The target was MsrB, a bacterial peptide methionine sulfoxide reductase, which repairs oxidized methionine in proteins. Its site had two parts: a largely hydrophobic stretch at the N-terminus, and a patch of loops and strands rich in aromatic residues.

Target sequence: MRLTLVLLVGLATLTVSCQTKPTPAQTKTEKQEVVASYPIQKSDQEWKKMLTEEQYYILRRQGTEYAFSGDYWDNKKKGTYYSRATGQPLFRSETKFKSGTGWPSFYKPISEDAVVEIVDRSHGMVRTEVVDSGSGSHLGHVFPDGPAPTGLRYCMNSASMIFVADGEPLPEIVQQWQEKFGK

The starting design was a helical minibinder of 90 residues: MSEVERALEEAREKLERMDKEEKKEYFEEMFKRLGKKGQEEMLGEMTIEELEKMYEFFKEVAFDPDFQGGEMFGFIQMLDKIEREIKRKQ

Computed backbone of the complex, before any changes:
Amino acid sequence: MRLTLVLLVGLATLTVSCQTKPTPAQTKTEKQEVVASYPIQKSDQEWKKMLTEEQYYILRRQGTEYAFSGDYWDNKKKGTYYSRATGQPLFRSETKFKSGTGWPSFYKPISEDAVVEIVDRSHGMVRTEVVDSGSGSHLGHVFPDGPAPTGLRYCMNSASMIFVADGEPLPEIVQQWQEKFGK
Amino acid sequence: MSEVERALEEAREKLERMDKEEKKEYFEEMFKRLGKKGQEEMLGEMTIEELEKMYEFFKEVAFDPDFQGGEMFGFIQMLDKIEREIKRKQ
């Protein structure tokens, strides 16, 4: 057996428990937002020059980083998460929670206009994609299985964001966003 | 039966005997130990036929109601990576 297949088969610990399994009734209200244009638009070549290959794959090609591989899934510092594509603020650390999923998770964005939610029908599933409102760059997905107060789980790629701890100097891209749009 | 098919059938048999929390622990541990490099090596070693079987397995798991819409632990990410690898090998 190939070494990587051993991990697929050999990791289970069998424990017997009484099964009280609620049927997961996801009452989804599908949102479909159409945005005519985003305030920041760049050519594909311009994006490729400013982003690493992984950042480009995630932000512009709707990629997903590997679970537990990003910088922020276990980040507990106080601060603000900004879009790597635009420098706009997206999430505050106070809304971050440990979801156990391998990605950073938040129960709401920093403001209602920070993100745009788009229907995603890939893989025969219906999910809600979350993009930044500045450029339409892919951030992740939102699910209705989150904690109070919102019941939402914004499941975000670390590579799509820049974390800045409270009191630390802002990166240039964040300063440029603030100069242009006032936060 | 291929080595991949046998491994997937064994995984299905184990999962049938697990409750929700056991399933979460099973996949959390698997993805943590595989990581990026392990996943790339696993998929890179597979034939197109084996990749297609792996795709169907992770799709079954992603539709399992115990995994909350399929975004846990990288099931959808695995589907994306498998599709990309199939295209690369064609």

All structures and outcomes here were computed, with each edit judged from a predicted complex, and nothing was measured. Every trial was built on and compared with the best design so far, the parent.

The first trial was Q77M, in the binder's fifth helix, where the glutamine lay against the target's T64 and Y66. Predicted affinity rose sharply, and the edit was kept. The methionine held both contacts and also reached the target's E65 and W103. A flexible, nonpolar side chain probably suited this aromatic neighborhood better than an amide, which is costly to bury without hydrogen-bond partners.

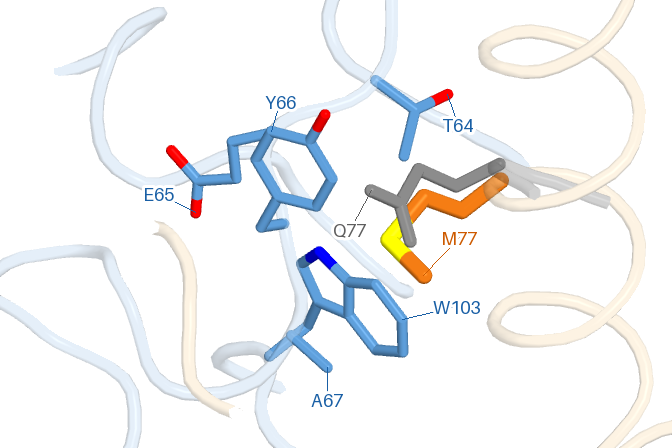
Q77M near the target's T64, E65, Y66 and W103, with the old side chain in gray, the new one in orange and target residues in blue. The close-ups each come from a single predicted structure, whose polar contacts are dashed; the text counts only contacts that most of the models share.

One turn along the same helix, D80S replaced an aspartate that hydrogen-bonded to the target's H123. Predicted affinity was far lower, and the variant could not be placed on the target with confidence. Serine is shorter and uncharged, so it may have been unable to stand in for the carboxylate.

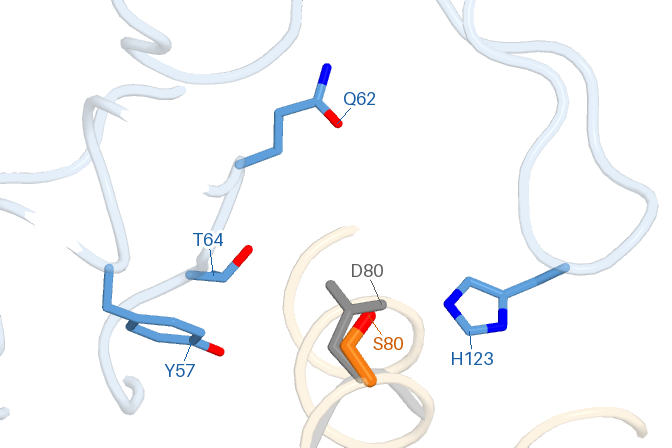
D80S laid onto the parent's pose, with the target's Y57, Q62, T64 and H123.

R84W, a turn further on, changed an arginine that rested on the target's Y57. The result was lower predicted affinity. The tryptophan found no stable contact, and a new salt bridge between the binder's K36 and the target's E54 did not compensate. A flexible arginine can lie across a tyrosine ring in ways that a rigid indole perhaps could not here.

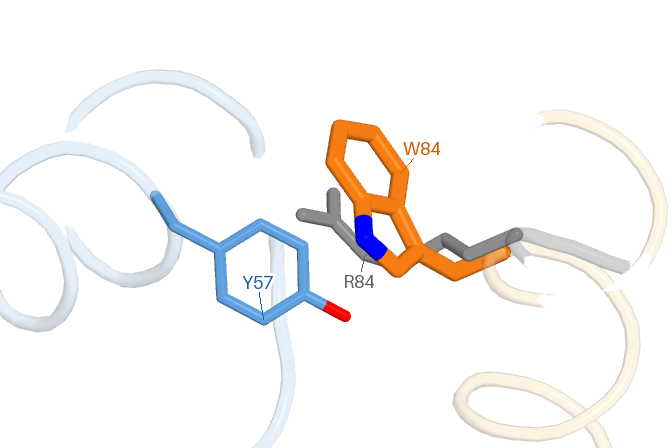
R84W beside the target's Y57.

In the first helix, E10D shortened a glutamate that only grazed the target's V9. Predicted affinity was essentially unchanged, and the parent was retained. The aspartate made no consistent contact and the binder's L34 and E83 each lost one, so these interactions apparently contributed little.

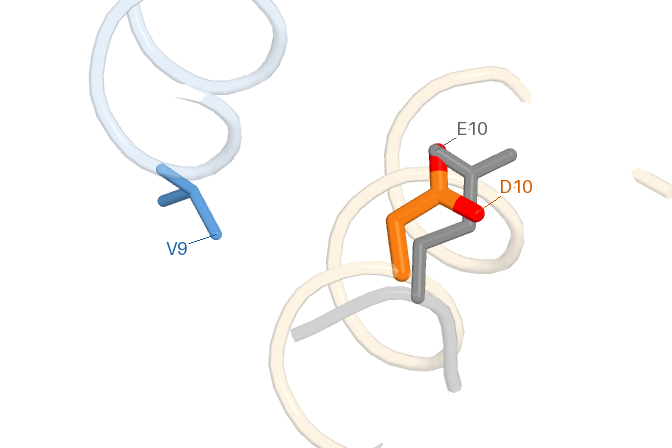
E10D beside the target's V9.

E28R reversed a charge in the second helix, where the glutamate touched the target's F68 and G100. This raised predicted affinity, and the variant became the parent. The arginine stayed against G100, while both it and the binder's F31 lost touch with F68. Those contacts alone did not explain the gain, though arginine can donate hydrogen bonds to a loop's exposed backbone carbonyls, which glutamate cannot.

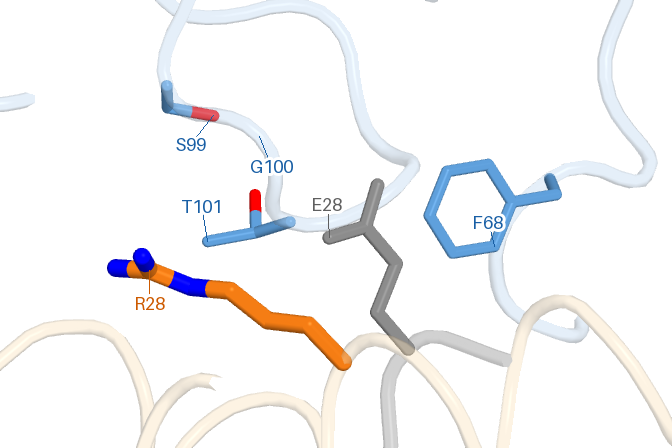
E28R with the target's F68, S99, G100 and T101.

Next came F31I, in the same helix, at a phenylalanine that sat against the target's A67. Predicted affinity fell steeply, and no reliable pose emerged. Isoleucine is also hydrophobic, but it is smaller and branches near the backbone, so the ring's shape probably mattered, either against the target or within the binder's own fold.

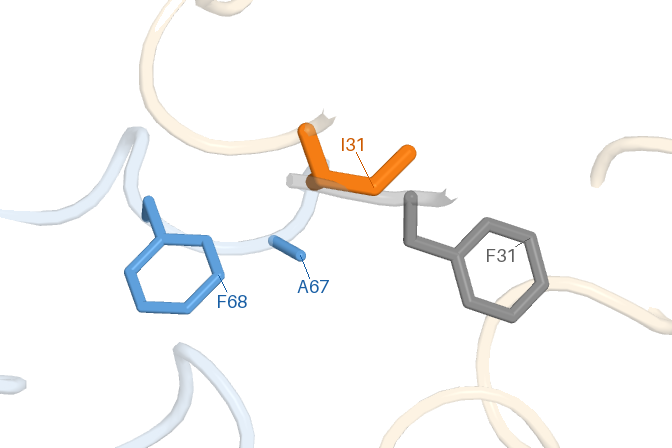
F31I near the target's A67 and F68.

One trial combined R28K, Q39F and F73H. The arginine touched the target's G100, the glutamine in the third helix touched its Y66, and the phenylalanine in the fifth sat in a pocket formed by its T64, W103, G140, H141, F143 and C155. Together the edits gave much lower predicted affinity and left the binding mode uncertain. Putting a polar histidine in that pocket was a plausible cause, but its effect could not be separated from the other two.

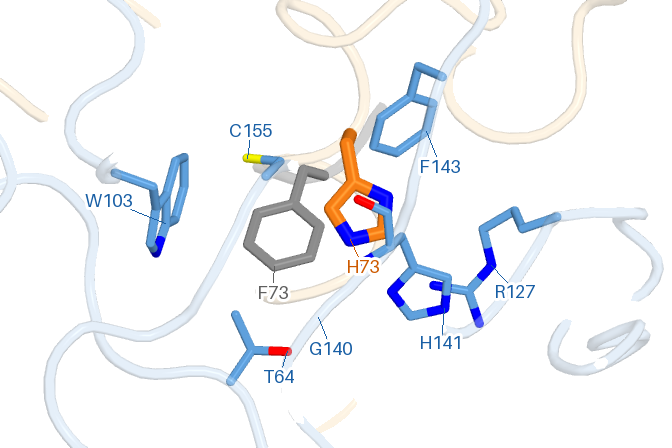
F73H laid onto the parent's pose, among the target's T64, W103, G140, H141, F143 and C155.

E45D, K59E and G70N were also made together. The binder's E45 and K59 only brushed the target's R2 and H123, respectively, while the backbone of its G70 hydrogen-bonded to the target's D145. Predicted affinity dropped a long way, again without a dependable pose. A side chain at position 70 might have crowded that close backbone approach, although either of the other edits could have been responsible.

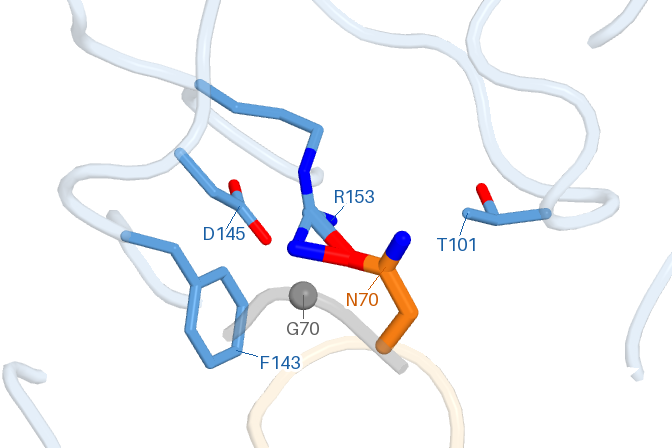
G70N with the target's T101, F143, D145 and R153.

K81G removed a fifth-helix lysine that hydrogen-bonded to the target's Y57 and the backbone of T64, and lay along Y66. The loss of predicted affinity was large. Glycine kept only a faint contact with Y57, and new polar contacts from the binder's E3 to the target's M1 and R2 did not make up for it. The lysine probably worked through both its amine and its hydrocarbon stem, and glycine may also have loosened the helix.

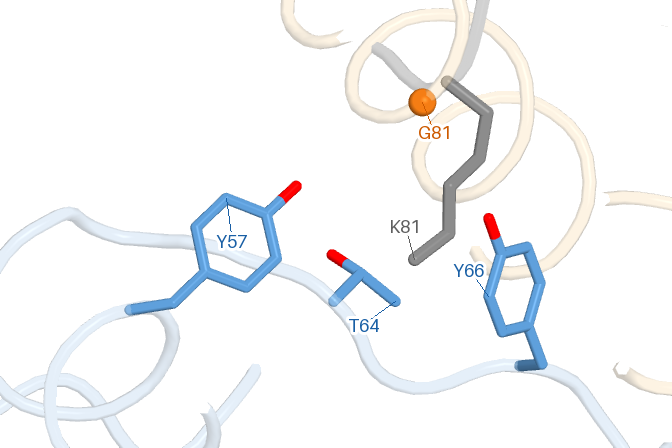
K81G with the target's Y57, T64 and Y66.

Back in the first helix, A11V enlarged an alanine that had no consistent contact with the target. Predicted affinity came out higher, and the valine was carried forward. It packed against the target's L8 and V9 in a shifted pose, where the binder's E3 engaged the target's M1 and R2 and the binder's Y26 left the target's L11. The extra methyl groups probably bridged a gap to the hydrophobic N-terminal stretch, though the shift may have contributed too.

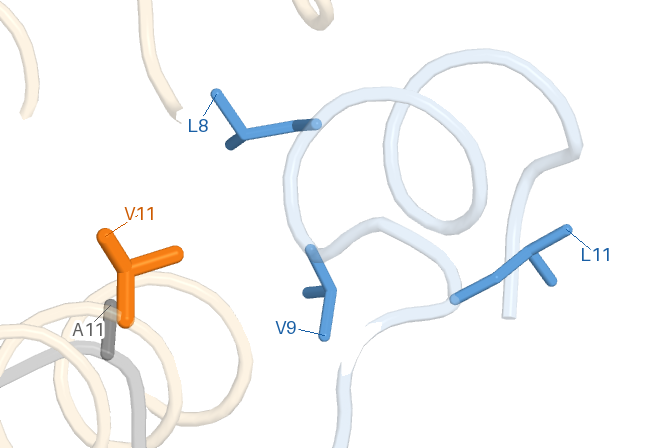
A11V beside the target's L8, V9 and L11.

F73Y added a hydroxyl to the ring enclosed by the target's T64, W103, G140, H141, F143 and C155. That one group lowered predicted affinity greatly. The tyrosine kept these neighbors except G140, while the binder's M72 lost the target's F143 and its I76 traded the target's H141 for M125. The pocket seemed to fit phenylalanine closely, with little tolerance for added length or polarity, which would also agree with the earlier variant containing histidine.

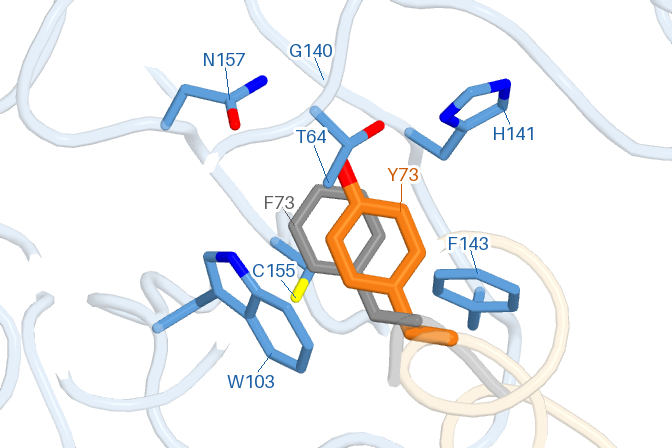
F73Y among the target's T64, W103, G140, H141, F143 and C155.

Nearby, E71Y replaced a glutamate that sat close to the like charge of the target's D145. Predicted affinity was much lower. The tyrosine made only glancing contact with the target's S99, and the binder's Y26, F31 and E45 all lost interactions. Removing an apparent repulsion was evidently not enough, and the bulky ring may have disturbed the seating of the binder.

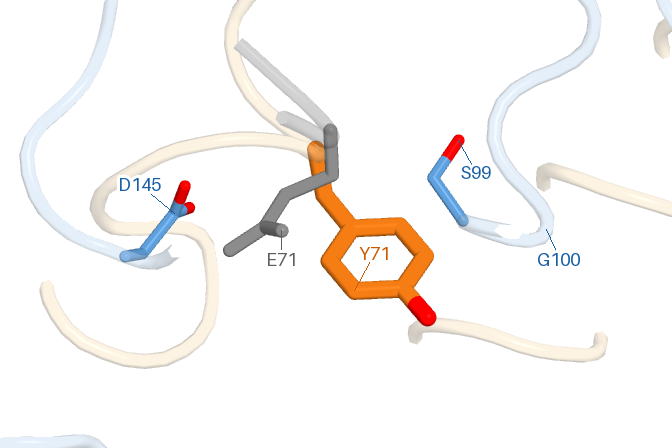
E71Y with the target's S99, G100 and D145.

In the second helix, M30Y changed a methionine that packed against the target's L8. There was a steep fall in predicted affinity. The tyrosine touched both L7 and L8 of the target, but the binder's R28 lost its packing and its hydrogen bond to the backbone of the target's G100. A stiff ring may have fitted among the leucines only at a cost to the rest of the interface.

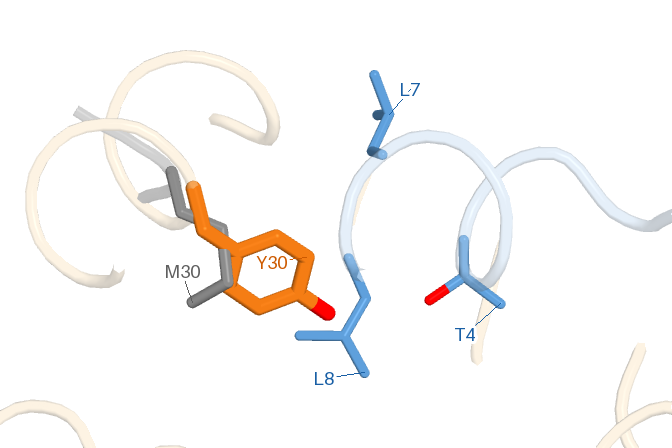
M30Y beside the target's T4, L7 and L8.

E41K reversed the charge of a third-helix residue that was only just in contact with the target's T4. Predicted affinity ended far below the parent's. The lysine had no lasting contact, and the binder took a different pose. So marginal a contact did not account for the result, and the acid may have mattered to the binder's own charge balance.

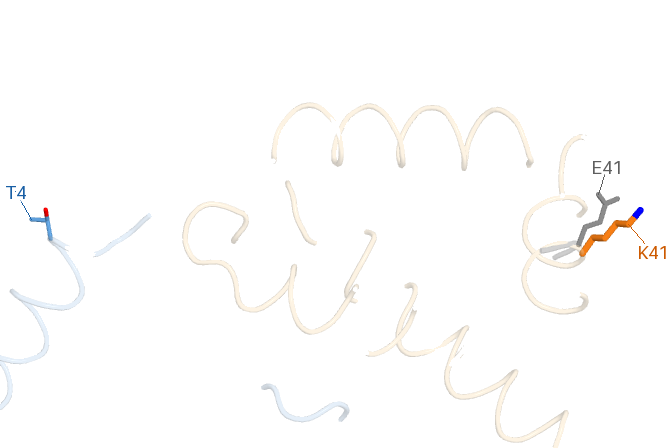
E41K near the target's T4.

P65G altered the loop before the binder's fifth helix, at a proline with no regular target contact. It reduced predicted affinity. The glycine made no regular contact either, but the pose changed. Proline restricts the backbone and glycine frees it, so the loop may have helped to position the following helix.

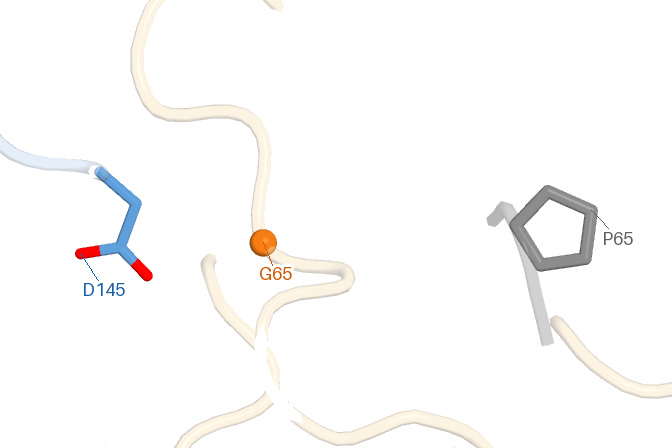
P65G near the target's D145, with the parent laid onto the new pose.

G38L, Q39M and L79H were tried as a set. In the third helix, G38 was at the edge of the target's T4, and Q39 packed on the target's Y66 and hydrogen-bonded to the backbone of A67. In the fifth, L79 lay against the target's H123. The combination had higher predicted affinity and became the parent. The leucine lightly touched the target's T4 and L7, the methionine kept Y66 without the hydrogen bond, and the histidine had no stable partner. The binder's R33 and L34 also gained contacts with the target's L8, while its Y26 lost one. Better helix formation or nonpolar packing may have helped, but no single edit could be credited.

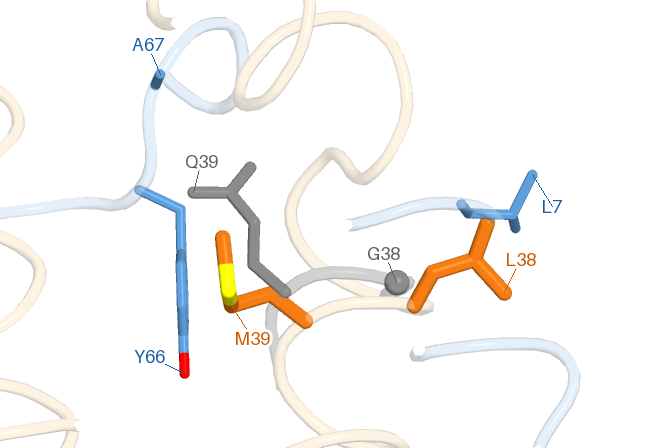
G38L and Q39M with the target's L7, Y66 and A67.

K32M, in the second helix, replaced a lysine that leaned on the target's F68. Predicted affinity decreased heavily, and the parent stood. The methionine still touched F68, but the binder's R33 lost its hydrogen bonds to the backbone of the target's L7 and L8. The lysine's charge may have counted, perhaps through attraction to the aromatic ring, though the contacts did not settle this.

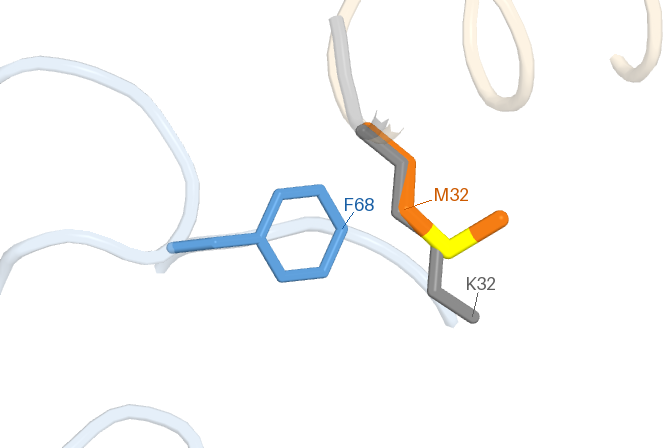
K32M beside the target's F68.

The best design carried A11V, E28R, G38L, Q39M, Q77M and L79H. Its modelled interface was confident, and its predicted affinity was far higher than that of the starting design.

Final sequence: MSEVERALEEVREKLERMDKEEKKEYFREMFKRLGKKLMEEMLGEMTIEELEKMYEFFKEVAFDPDFQGGEMFGFIMMHDKIEREIKRKQ

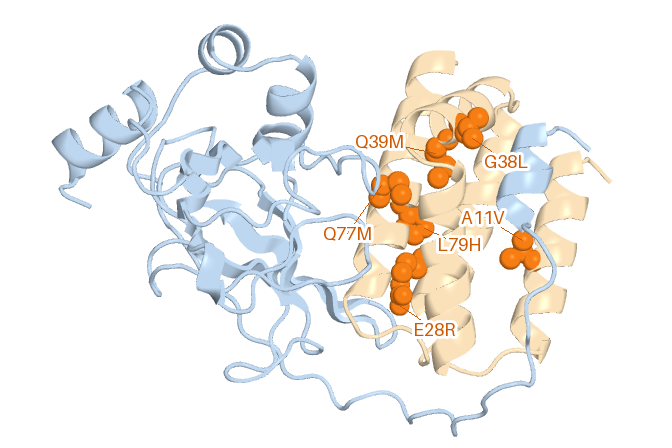
The final complex, with the target in pale blue, the binder in pale orange and the side chains that differ from the start as orange spheres.

The predictions favored a binder that held both parts of the site, with its fifth helix as the main anchor. That meant phenylalanine at binder position 73, in the pocket lined by the target's W103, H141 and F143, and methionine at 77, between the target's Y66 and W103. Alongside these, they favored the binder's D80, K81 and R84, charged side chains that in the final model hydrogen-bonded to or packed around the target's Y57, T64 and Y66.

In the second helix, the preferred residues were arginine at 28 by the target's G100, phenylalanine at 31, and lysine at 32 against the target's F68. The target's N-terminal L8 and V9 were best met by modest or flexible nonpolar side chains, as in the binder's V11 and M30. The edits at 38, 39 and 79 were supported only as a group.

The predictions disfavored a hydroxyl on the pocket phenylalanine, large rings at binder positions 30, 71 and 84, and shortening the side chains at 80 and 81. They also argued against treating the binder's E41 and P65 as free to change: both had little or no contact with the target, yet replacing either altered the pose and lowered predicted affinity.